# Reading a nanobody interface on an IrrE N-terminal-like domain

The surface we are looking at is built from helices, a few strands and the loops around them. It belongs to our target, an IrrE N-terminal-like domain-containing protein from Burkholderiales, and the binder that covers it is a nanobody.

Here is the target, possibly a single domain of the protein: MLKLELIELADLVHPEQLVDAIIQQNPGIELPIPIEELARLAGITKIEPLESVGFEGTLIANAEKSAGAIFYSSRSPRPRQRFTIGHELGHFLLPWHRQTTFNCTAEDIGSRANKDWEIQANQFAAELLIPQKLLKPRLHKFQDPELDHVLTLAEEFGTSVTMTAHRLAEQSDYPCAFVFSKDNQVRYSVKSAHFAEQLCVWKGNSLPAGSPSRQQTSSHDEWHELDSTWWLKERRGGEFPEMVYEQTLCQEDGYKITLLAYE

And here is the starting nanobody: QGQLVESGGGLVQPGGSLRLSCADAGSGFSTSTVAWYRQAPGKERELVARITPSGRAKYADFVKGRFTISRDNAKSTLYLQMNSLKPEDTAMYYCARFVRAGPDLYWYWGQGTRVTVSA

Here is the predicted structure of the unmutated complex.
Amino acid sequence: MLKLELIELADLVHPEQLVDAIIQQNPGIELPIPIEELARLAGITKIEPLESVGFEGTLIANAEKSAGAIFYSSRSPRPRQRFTIGHELGHFLLPWHRQTTFNCTAEDIGSRANKDWEIQANQFAAELLIPQKLLKPRLHKFQDPELDHVLTLAEEFGTSVTMTAHRLAEQSDYPCAFVFSKDNQVRYSVKSAHFAEQLCVWKGNSLPAGSPSRQQTSSHDEWHELDSTWWLKERRGGEFPEMVYEQTLCQEDGYKITLLAYE
Amino acid sequence: QGQLVESGGGLVQPGGSLRLSCADAGSGFSTSTVAWYRQAPGKERELVARITPSGRAKYADFVKGRFTISRDNAKSTLYLQMNSLKPEDTAMYYCARFVRAGPDLYWYWGQGTRVTVSA
């Protein structure tokens, strides 16, 4: 049975600390994380979809944050709705988020957020929906990352593939990076802490010429071995990897996710 | 918008066979990994089988060669041939594929088709 001891949460000003406390209060919590039930335990009395508005999500709360309502875009896919609910719950639980109304755009809810409290709410949602304490054992069982691991985790946690890749990279003990692209142009990348090498491509650059990542079909169940200088900025000193390994998942409309790894 | 409709479920005796189908009314089937999942009463949803656009399949350990996943990209249809059915295979079976919402990719689920194996 889920519980929230709100007094014990009240002084936790950092999203990661707050999420850790929530998970510690619920050691038997099942996946996917029951985000609506947690929100109700926190004092959210209404969680409903809305069809129209320029906003992805909305929190309306009383001044004491003893009661609130969350609204989310009915047009969004279910994992996005769950993330949106988590985002608004973050505004409700984080002490310095003192507004009685938060109207959050699609940009606010995601990697493009530029306000400190939107960034904190996103961190809260990501960490709550894919908690470190539940994620780490799965990553240890998997060992070296593969795109198939991202797909498996996304199903289990009920989150988008993109968010799941971010969380895997953040928590992996292996050198790995995810490169997100559209029409063979890099949009951005995320790297694990152990991926020390610099990529030789960045936002706006083309994917490496001749790389399997430029192909129109997915290779997420195959590894392609390449000379590391196709992806990595060559450097002097230390151990520079000779080879890099890649897998690519193709999406509709030219979107791709490329996983890079080296030994 | 992806709309997945499963069919082919029903009541079958142990040792019997069923063939599940999943029709995808949306676009993008031929470029997406698609999967069958199942959920028995009181249990968590679990992967049964997954198949890539190129036709490479992965099966859960409990399948042990009894089920075969396949796809027909021309008809935008996913199949699961289930042989040697056991009572523990009783579950709601769901079809799933990737769908895109803006730059994000996520699993999308059908409504499911019920399989009951009883003697």
């Amino acid at each position: 049975m889920l519980k929230l001891e709100l007094i014990e949460l009240a002084d936790l000003v950092h999203p990661e600390q707050l999420v850790d406390a929530i998970i510690q209060q619920n050691p038997g919590i099942e996946l996917p994380i029951p985000i609506e039930e947690l929100a109700r335990l926190a004092g959210i009395t209404k969680i409903e979809p809305l069809e129209s508005v320029g906003f992805e999500g909305t929190l309306i709360a009383n001044a004491e944050k003893s009661a609130g309502a969350i609204f989310y875009s009915s047009r969004s896919p279910r994992p996005r709705q769950r993330f949106t609910i988590g985002h608004e719950l973050g505004h409700f639980l984080l002490p310095w988020h003192r507004q009685t109304t938060f109207n959050c755009t699609a940009e606010d809810i995601g990697s493009r957020a530029n306000k400190d409290w939107e960034i904190q709410a996103n961190q809260f949602a990501a960490e709550l929906l894919i908690p470190q304490k539940l994620l780490k054992p799965r990553l240890h069982k998997f060992q070296d990352p593969e795109l198939d691991h991202v797909l498996t985790l996304a199903e289990e946690f009920g989150t988008s593939v993109t968010m799941t890749a971010h969380r895997l990279a953040e928590q992996s003990d292996y050198p790995c990076a995810f490169v997100f692209s559209k029409d063979n142009q890099v949009r951005y990348s995320v790297k694990s802490a152990h991926f020390a090498e610099q990529l030789c491509v960045w936002k706006g650059n083309s994917l490496p010429a001749g790389s399997p990542s430029r192909q129109q079909t997915s290779s997420h169940d195959e590894w392609h071995e390449l000379d590391s200088t196709w992806w990595l900025k060559e450097r002097r000193g230390g151990e520079f990897p000779e080879m890099v390994y890649e897998q690519t998942l193709c999406q509709e409309d030219g979107y791709k996710i490329t996983l890079l790894a080296y030994e | 918008q992806g709309q997945l409709v499963e069919s082919g479920g029903g009541l079958v005796q142990p040792g019997g066979s069923l063939r599940l189908s999943c029709a995808d009314a949306g676009s993008g089937f031929s470029t997406s990994t698609v999967a069958w999942y199942r959920q028995a009463p009181g249990k968590e949803r679990e992967l049964v089988a997954r198949i890539t656009p190129s036709g490479r399949a992965k099966y859960a350990d409990f399948v042990k060669g009894r089920f075969t996943i396949s796809r027909d990209n021309a008809k935008s249809t996913l199949y699961l041939q289930m042989n040697s059915l056991k009572p523990e295979d009783t579950a709601m079976y769901y079809c799933a594929r990737f769908v895109r919402a803006g730059p994000d990719l996520y699993w999308y689920w059908g409504q499911g088709t019920r399989v009951t194996v009883s003697a």

Every structure here is predicted, and every change in binding comes from a computational model, with nothing measured. Residues are numbered sequentially along each chain, not by an antibody scheme. We compare each mutant with the working design, the best so far, and carry a substitution forward only if it ranks higher.

## 1. F98W

We begin in the binder's CDR3, where F98 rests against target residues L151 and V161. When F98W is introduced, predicted binding weakens. The model cannot place this mutant reliably, so we can only suspect that tryptophan is too bulky here.

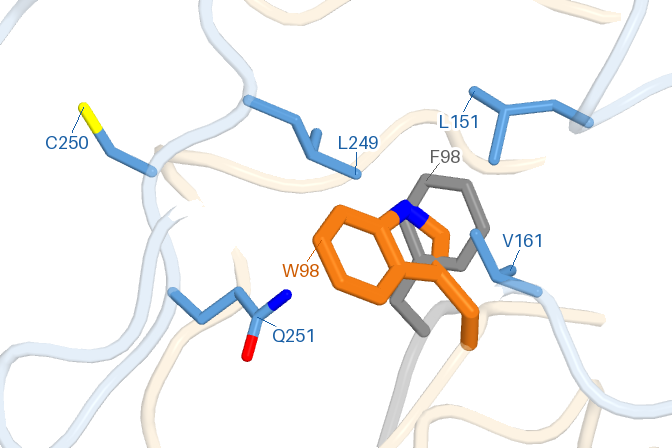
F98W near target L151, V161 and L249, with the old side chain gray, the new one orange and the target's residues blue. The close-ups each come from a single predicted structure, whose polar contacts are dashed; the text counts only contacts that most of the models share.

## 2. K58R

In CDR2, K58 forms a salt bridge with target D148. The modelled interface for K58R is likely on a par with that of the working design. Arginine makes the same bridge, suggesting that either positive side chain serves. We keep lysine.

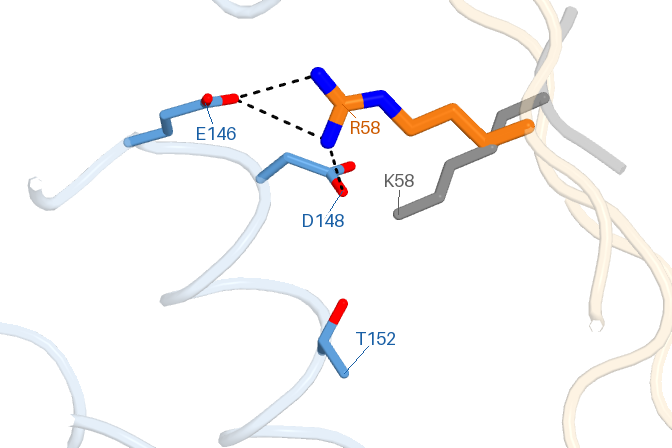
K58R with target E146, D148 and T152.

## 3. Y106L

Y106, in CDR3, lies against target P77, P79 and S160. Under Y106L, predicted affinity drops sharply. There is no trustworthy pose to inspect, but aromatic rings often stack well on prolines, and leucine may be a poor replacement for that flat face.

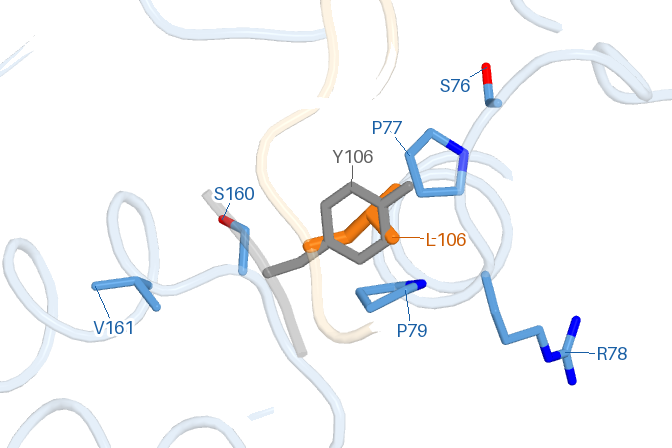
Y106L laid onto the earlier design's pose, with target P77, P79 and S160.

## 4. R97D

Next, a charge reversal in CDR3, where R97 makes a salt bridge to target E252. Taken on its own, R97D appears to disfavor binding strongly in the model. The mutant's placement is uncertain, though replacing an attraction with two neighboring acids is a plausible cause.

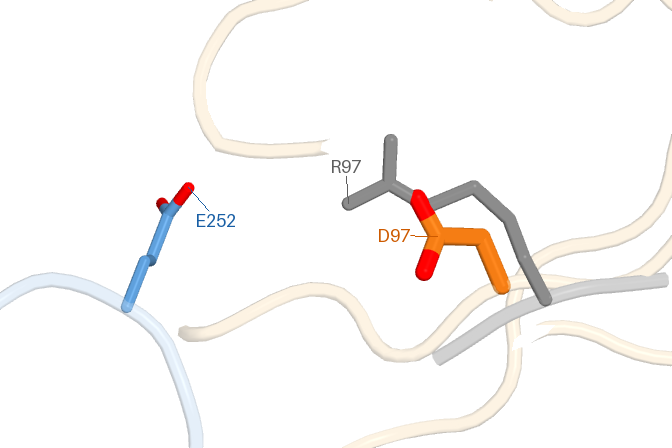
R97D with target E252.

## 5. G102Y

G102, also in CDR3, just grazes target Y255. When G102Y enters the working design, computed binding is greatly weakened. No dependable pose emerges to tell us why. The loop may need glycine's backbone freedom, or may lack room for a ring.

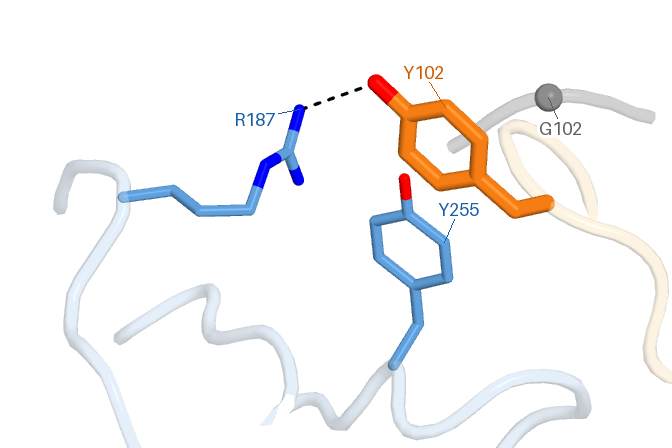
G102Y with target R187 and Y255.

## 6. T52Y

Back in CDR2, T52 sits against the target's loop residues H220 and D221. The predicted interface for T52Y is likely better than that of the working design, so we carry it forward.

Tyrosine keeps both contacts and also reaches target D148, packing against it and forming a hydrogen bond. Nearby, binder S54 gains a hydrogen bond to D221. The longer side chain seems to help by spanning the gap between loop and helix.

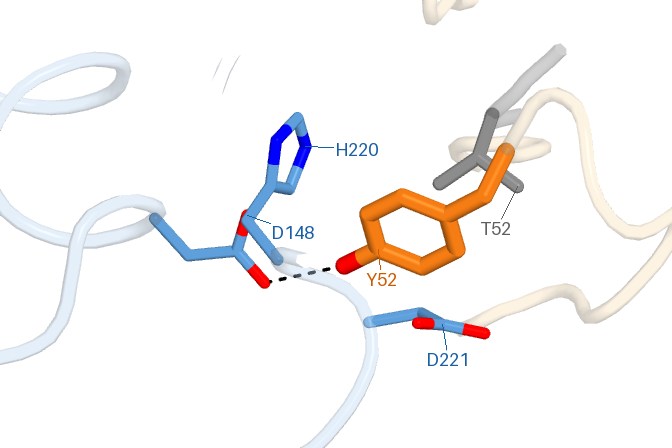
T52Y with target D148, H220 and D221.

## 7. S27R

Over in CDR1, S27 makes only glancing contact with target E252. Under S27R, expected affinity hardly moves, and serine stays. Arginine is just as loosely engaged, so a nearby opposite charge apparently adds little unless the two actually pair.

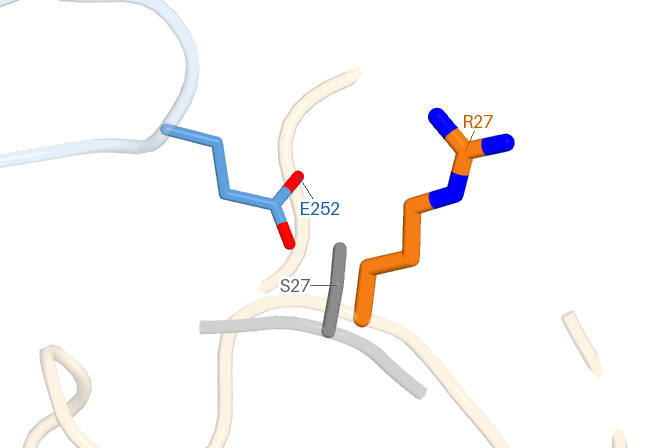
S27R with target E252.

## 8. R56H

R56, in CDR2, leans on target D221 and forms a salt bridge with it. By itself, R56H looks neutral for predicted binding. Histidine hydrogen-bonds to D221 and touches target E222, which may make up for the lost bridge. We stay with arginine.

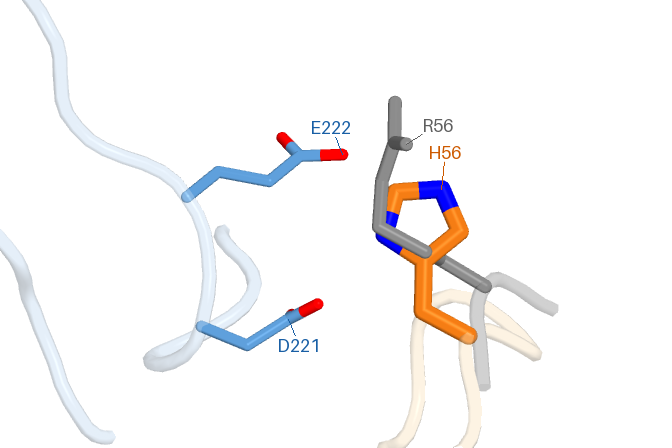
R56H with target D221 and E222.

## 9. L105I

In CDR3, L105 shares a backbone hydrogen bond with target V161 and nestles against V161, L249 and Q251. When L105I is introduced, predicted binding improves, and this becomes the working design.

Isoleucine keeps the backbone bond and touches V161, Q251 and now I257 in place of L249. Elsewhere, binder T31 gains a backbone hydrogen bond to target S218, and binder R100 meets Q251. Branching closer to the backbone may fit this largely nonpolar patch better.

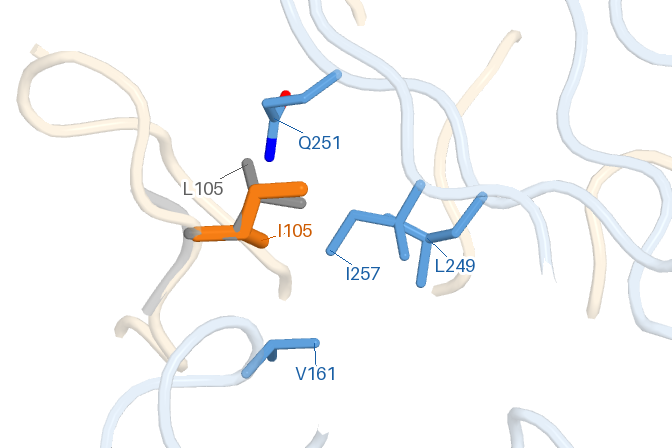
L105I with target V161, L249, Q251 and I257.

## 10. F98W

Now we see F98W with Y52 and I105 in place. Here F98 touches target L151 and V161 and makes a backbone hydrogen bond to Q251. The mutant's computed interface is likely worse than that of the working design.

Tryptophan trades those contacts for target L249. Two hydrogen bonds appear elsewhere, but binder T31 and P53 lose target S218, and binder R100 loses Q251. The larger ring probably nudges the nanobody out of position.

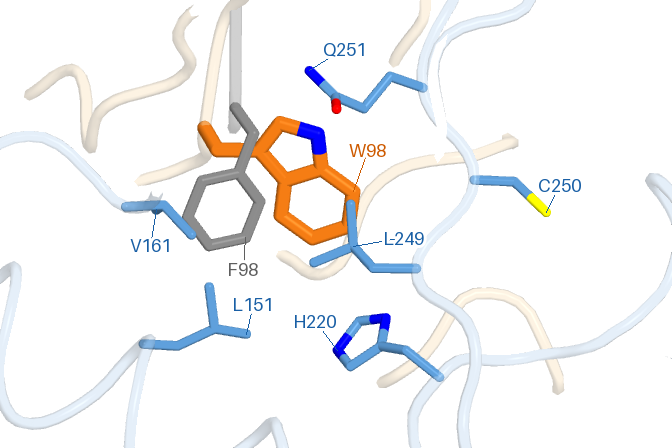
F98W with target L151, V161, L249 and Q251.

## 11. R100A

R100, in CDR3, stretches across target Q251, D253 and Y255, forming a salt bridge with D253. Under R100A, modelled affinity falls steeply.

Alanine touches only target E252. Binder S27, T31 and T33 all lose contacts, and framework E44 comes near target E156, another acid. Arginine seems to supply both charge and reach, and may steady CDR1 as well.

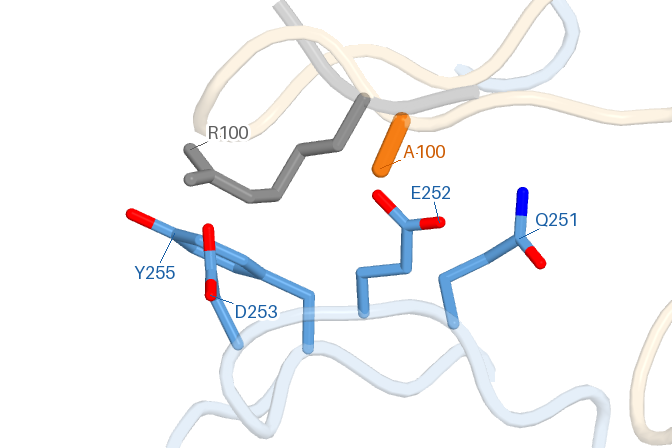
R100A with target Q251, E252, D253 and Y255.

## 12. F98L

We return to binder F98, still against target L151 and V161, with its backbone bond to Q251. Taken on its own, F98L appears to favor predicted binding strongly, and it joins the working design.

Leucine settles against target L151 and L249, while binder T31, T33 and P53 give up contacts with target S218 and H220. The contacts alone do not explain so large a gain. With leucine above phenylalanine and tryptophan below it, we can infer that this site prefers a smaller hydrophobic group.

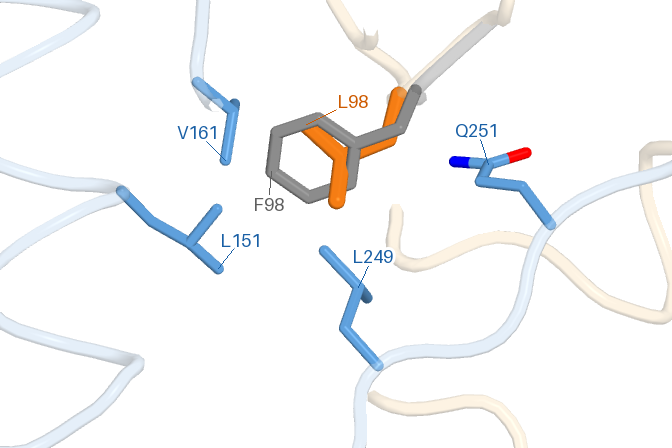
F98L with target L151, V161, L249 and Q251.

## 13. I105L

Binder I105 now touches target V161, L249, Q251 and I257, and retains its backbone bond. When I105L restores the original residue, computed binding weakens. The backbone bond survives, but the I257 contact goes, and binder L98 loses L249. Both comparisons at this position point to isoleucine's shape as the better fit, and we keep it.

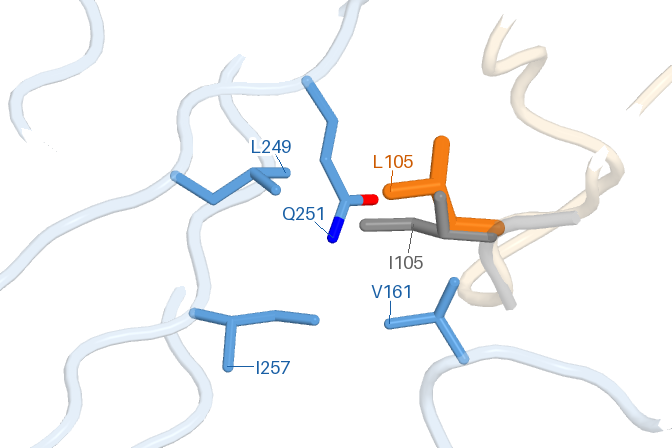
I105L with target V161, L249, Q251 and I257.

## 14. T33H

In CDR1, T33 hydrogen-bonds to target H220. The predicted interface for T33H is likely far worse than that of the working design.

Histidine presses against target L151 and H220 without that bond. Binder R50 gains a hydrogen bond to target T152, but binder S54, R56 and L98 lose their links to D221, E222 and L249, respectively. The ring may be crowding its neighbors.

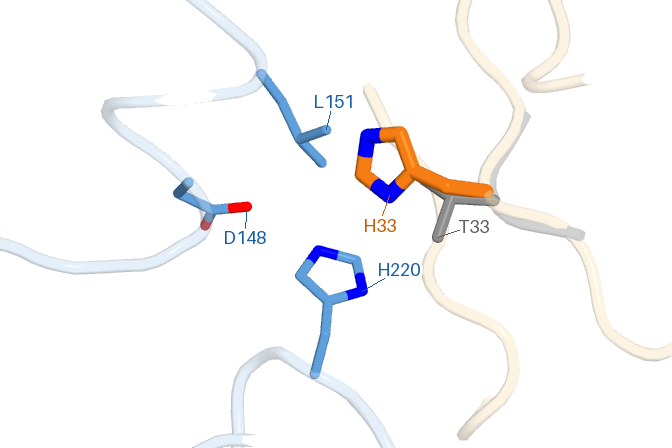
T33H with target D148, L151 and H220.

## 15. V99D

V99, in CDR3, only brushes target Q251. Under V99D, expected affinity moves downward. The aspartate lies close to target E252, so repulsion is the likely cost, even at a position that makes little contact.

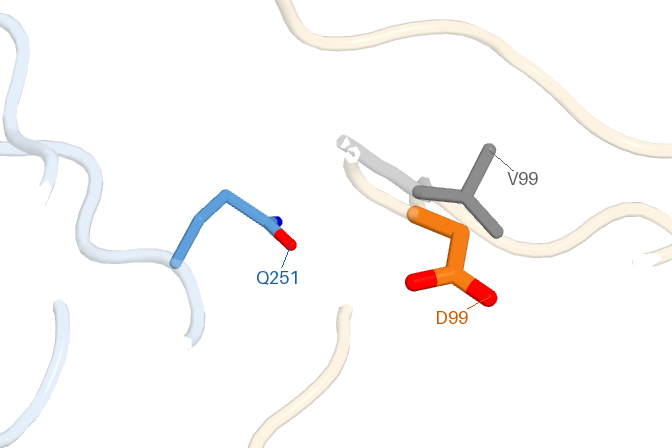
V99D with target Q251.

## 16. P53T

P53, in CDR2, skims target T217, S218 and H220. On its own, P53T appears to leave modelled binding about the same. Threonine makes similarly light contact with T217 and S218, suggesting that neither residue contributes much. Proline stays.

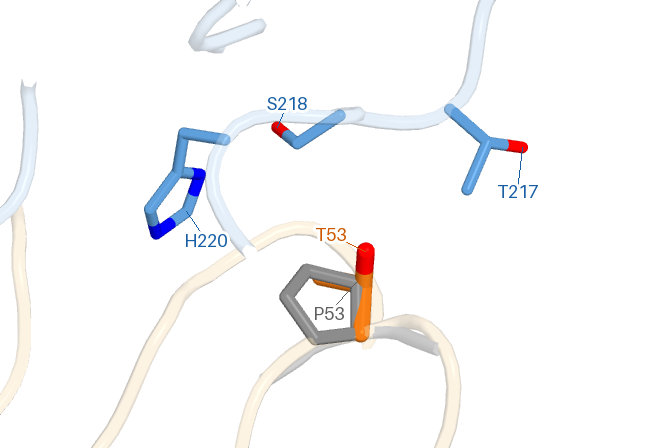
P53T with target T217, S218 and H220.

## 17. W107V

W107, in CDR3, covers L151, A154 and E155 on a target helix and hydrogen-bonds to the backbone of L151. When W107V is introduced, predicted binding is much weaker.

Valine finds no lasting contact, and framework R45 loses its salt bridge to target E155. Binder S54 switches its hydrogen bond from target D221 to S219, and binder T33 packs against H220. Valine presumably is too short to reach the helix, and its side chain cannot donate a hydrogen bond.

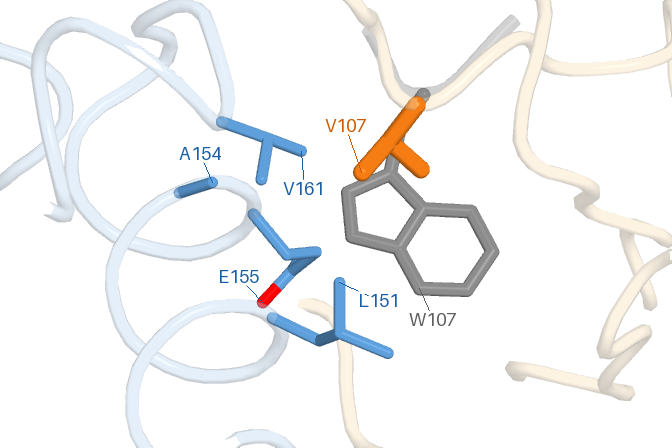
W107V with target L151, A154, E155 and V161.

## What this target wants from a binder

The best design overall carries T52Y/F98L/L105I. It is predicted to bind far better than the start, and its interface is modelled with confidence.

Here is its sequence: QGQLVESGGGLVQPGGSLRLSCADAGSGFSTSTVAWYRQAPGKERELVARIYPSGRAKYADFVKGRFTISRDNAKSTLYLQMNSLKPEDTAMYYCARLVRAGPDIYWYWGQGTRVTVSA

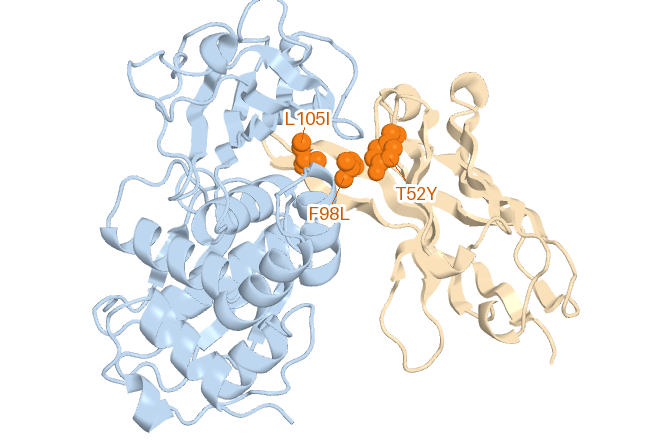
The whole final complex, with the target pale blue, the binder pale orange and the T52Y/F98L/L105I side chains as orange spheres.

The predictions favor well-fitted aliphatic side chains on the nonpolar patch formed by target L151, V161, L249 and I257: leucine at binder position 98, and isoleucine at 105 with its backbone bonded to V161. Beside them they favor aromatic rings, with binder Y106 on target P77 and P79, and W107 along the helix from L151 to E155. In CDR2, Y52 links target D148 to the loop at H220 and D221, while in CDR1 the small, polar T33 hydrogen-bonds to H220.

Around this core the target is acidic, and the predictions favor positive partners. Binder R100 pairs with D253, and arginine ranks far above aspartate at 97, although its starting salt bridge is not seen in the final interface. Binder positions 27, 53, 56 and 58 each tolerate the one alternative tried.

What the predictions tell us to avoid is extra bulk at binder positions 33, 98 and 102, acids at 97 and 99 near target E252, and cutting back the large side chains at 100, 106 and 107.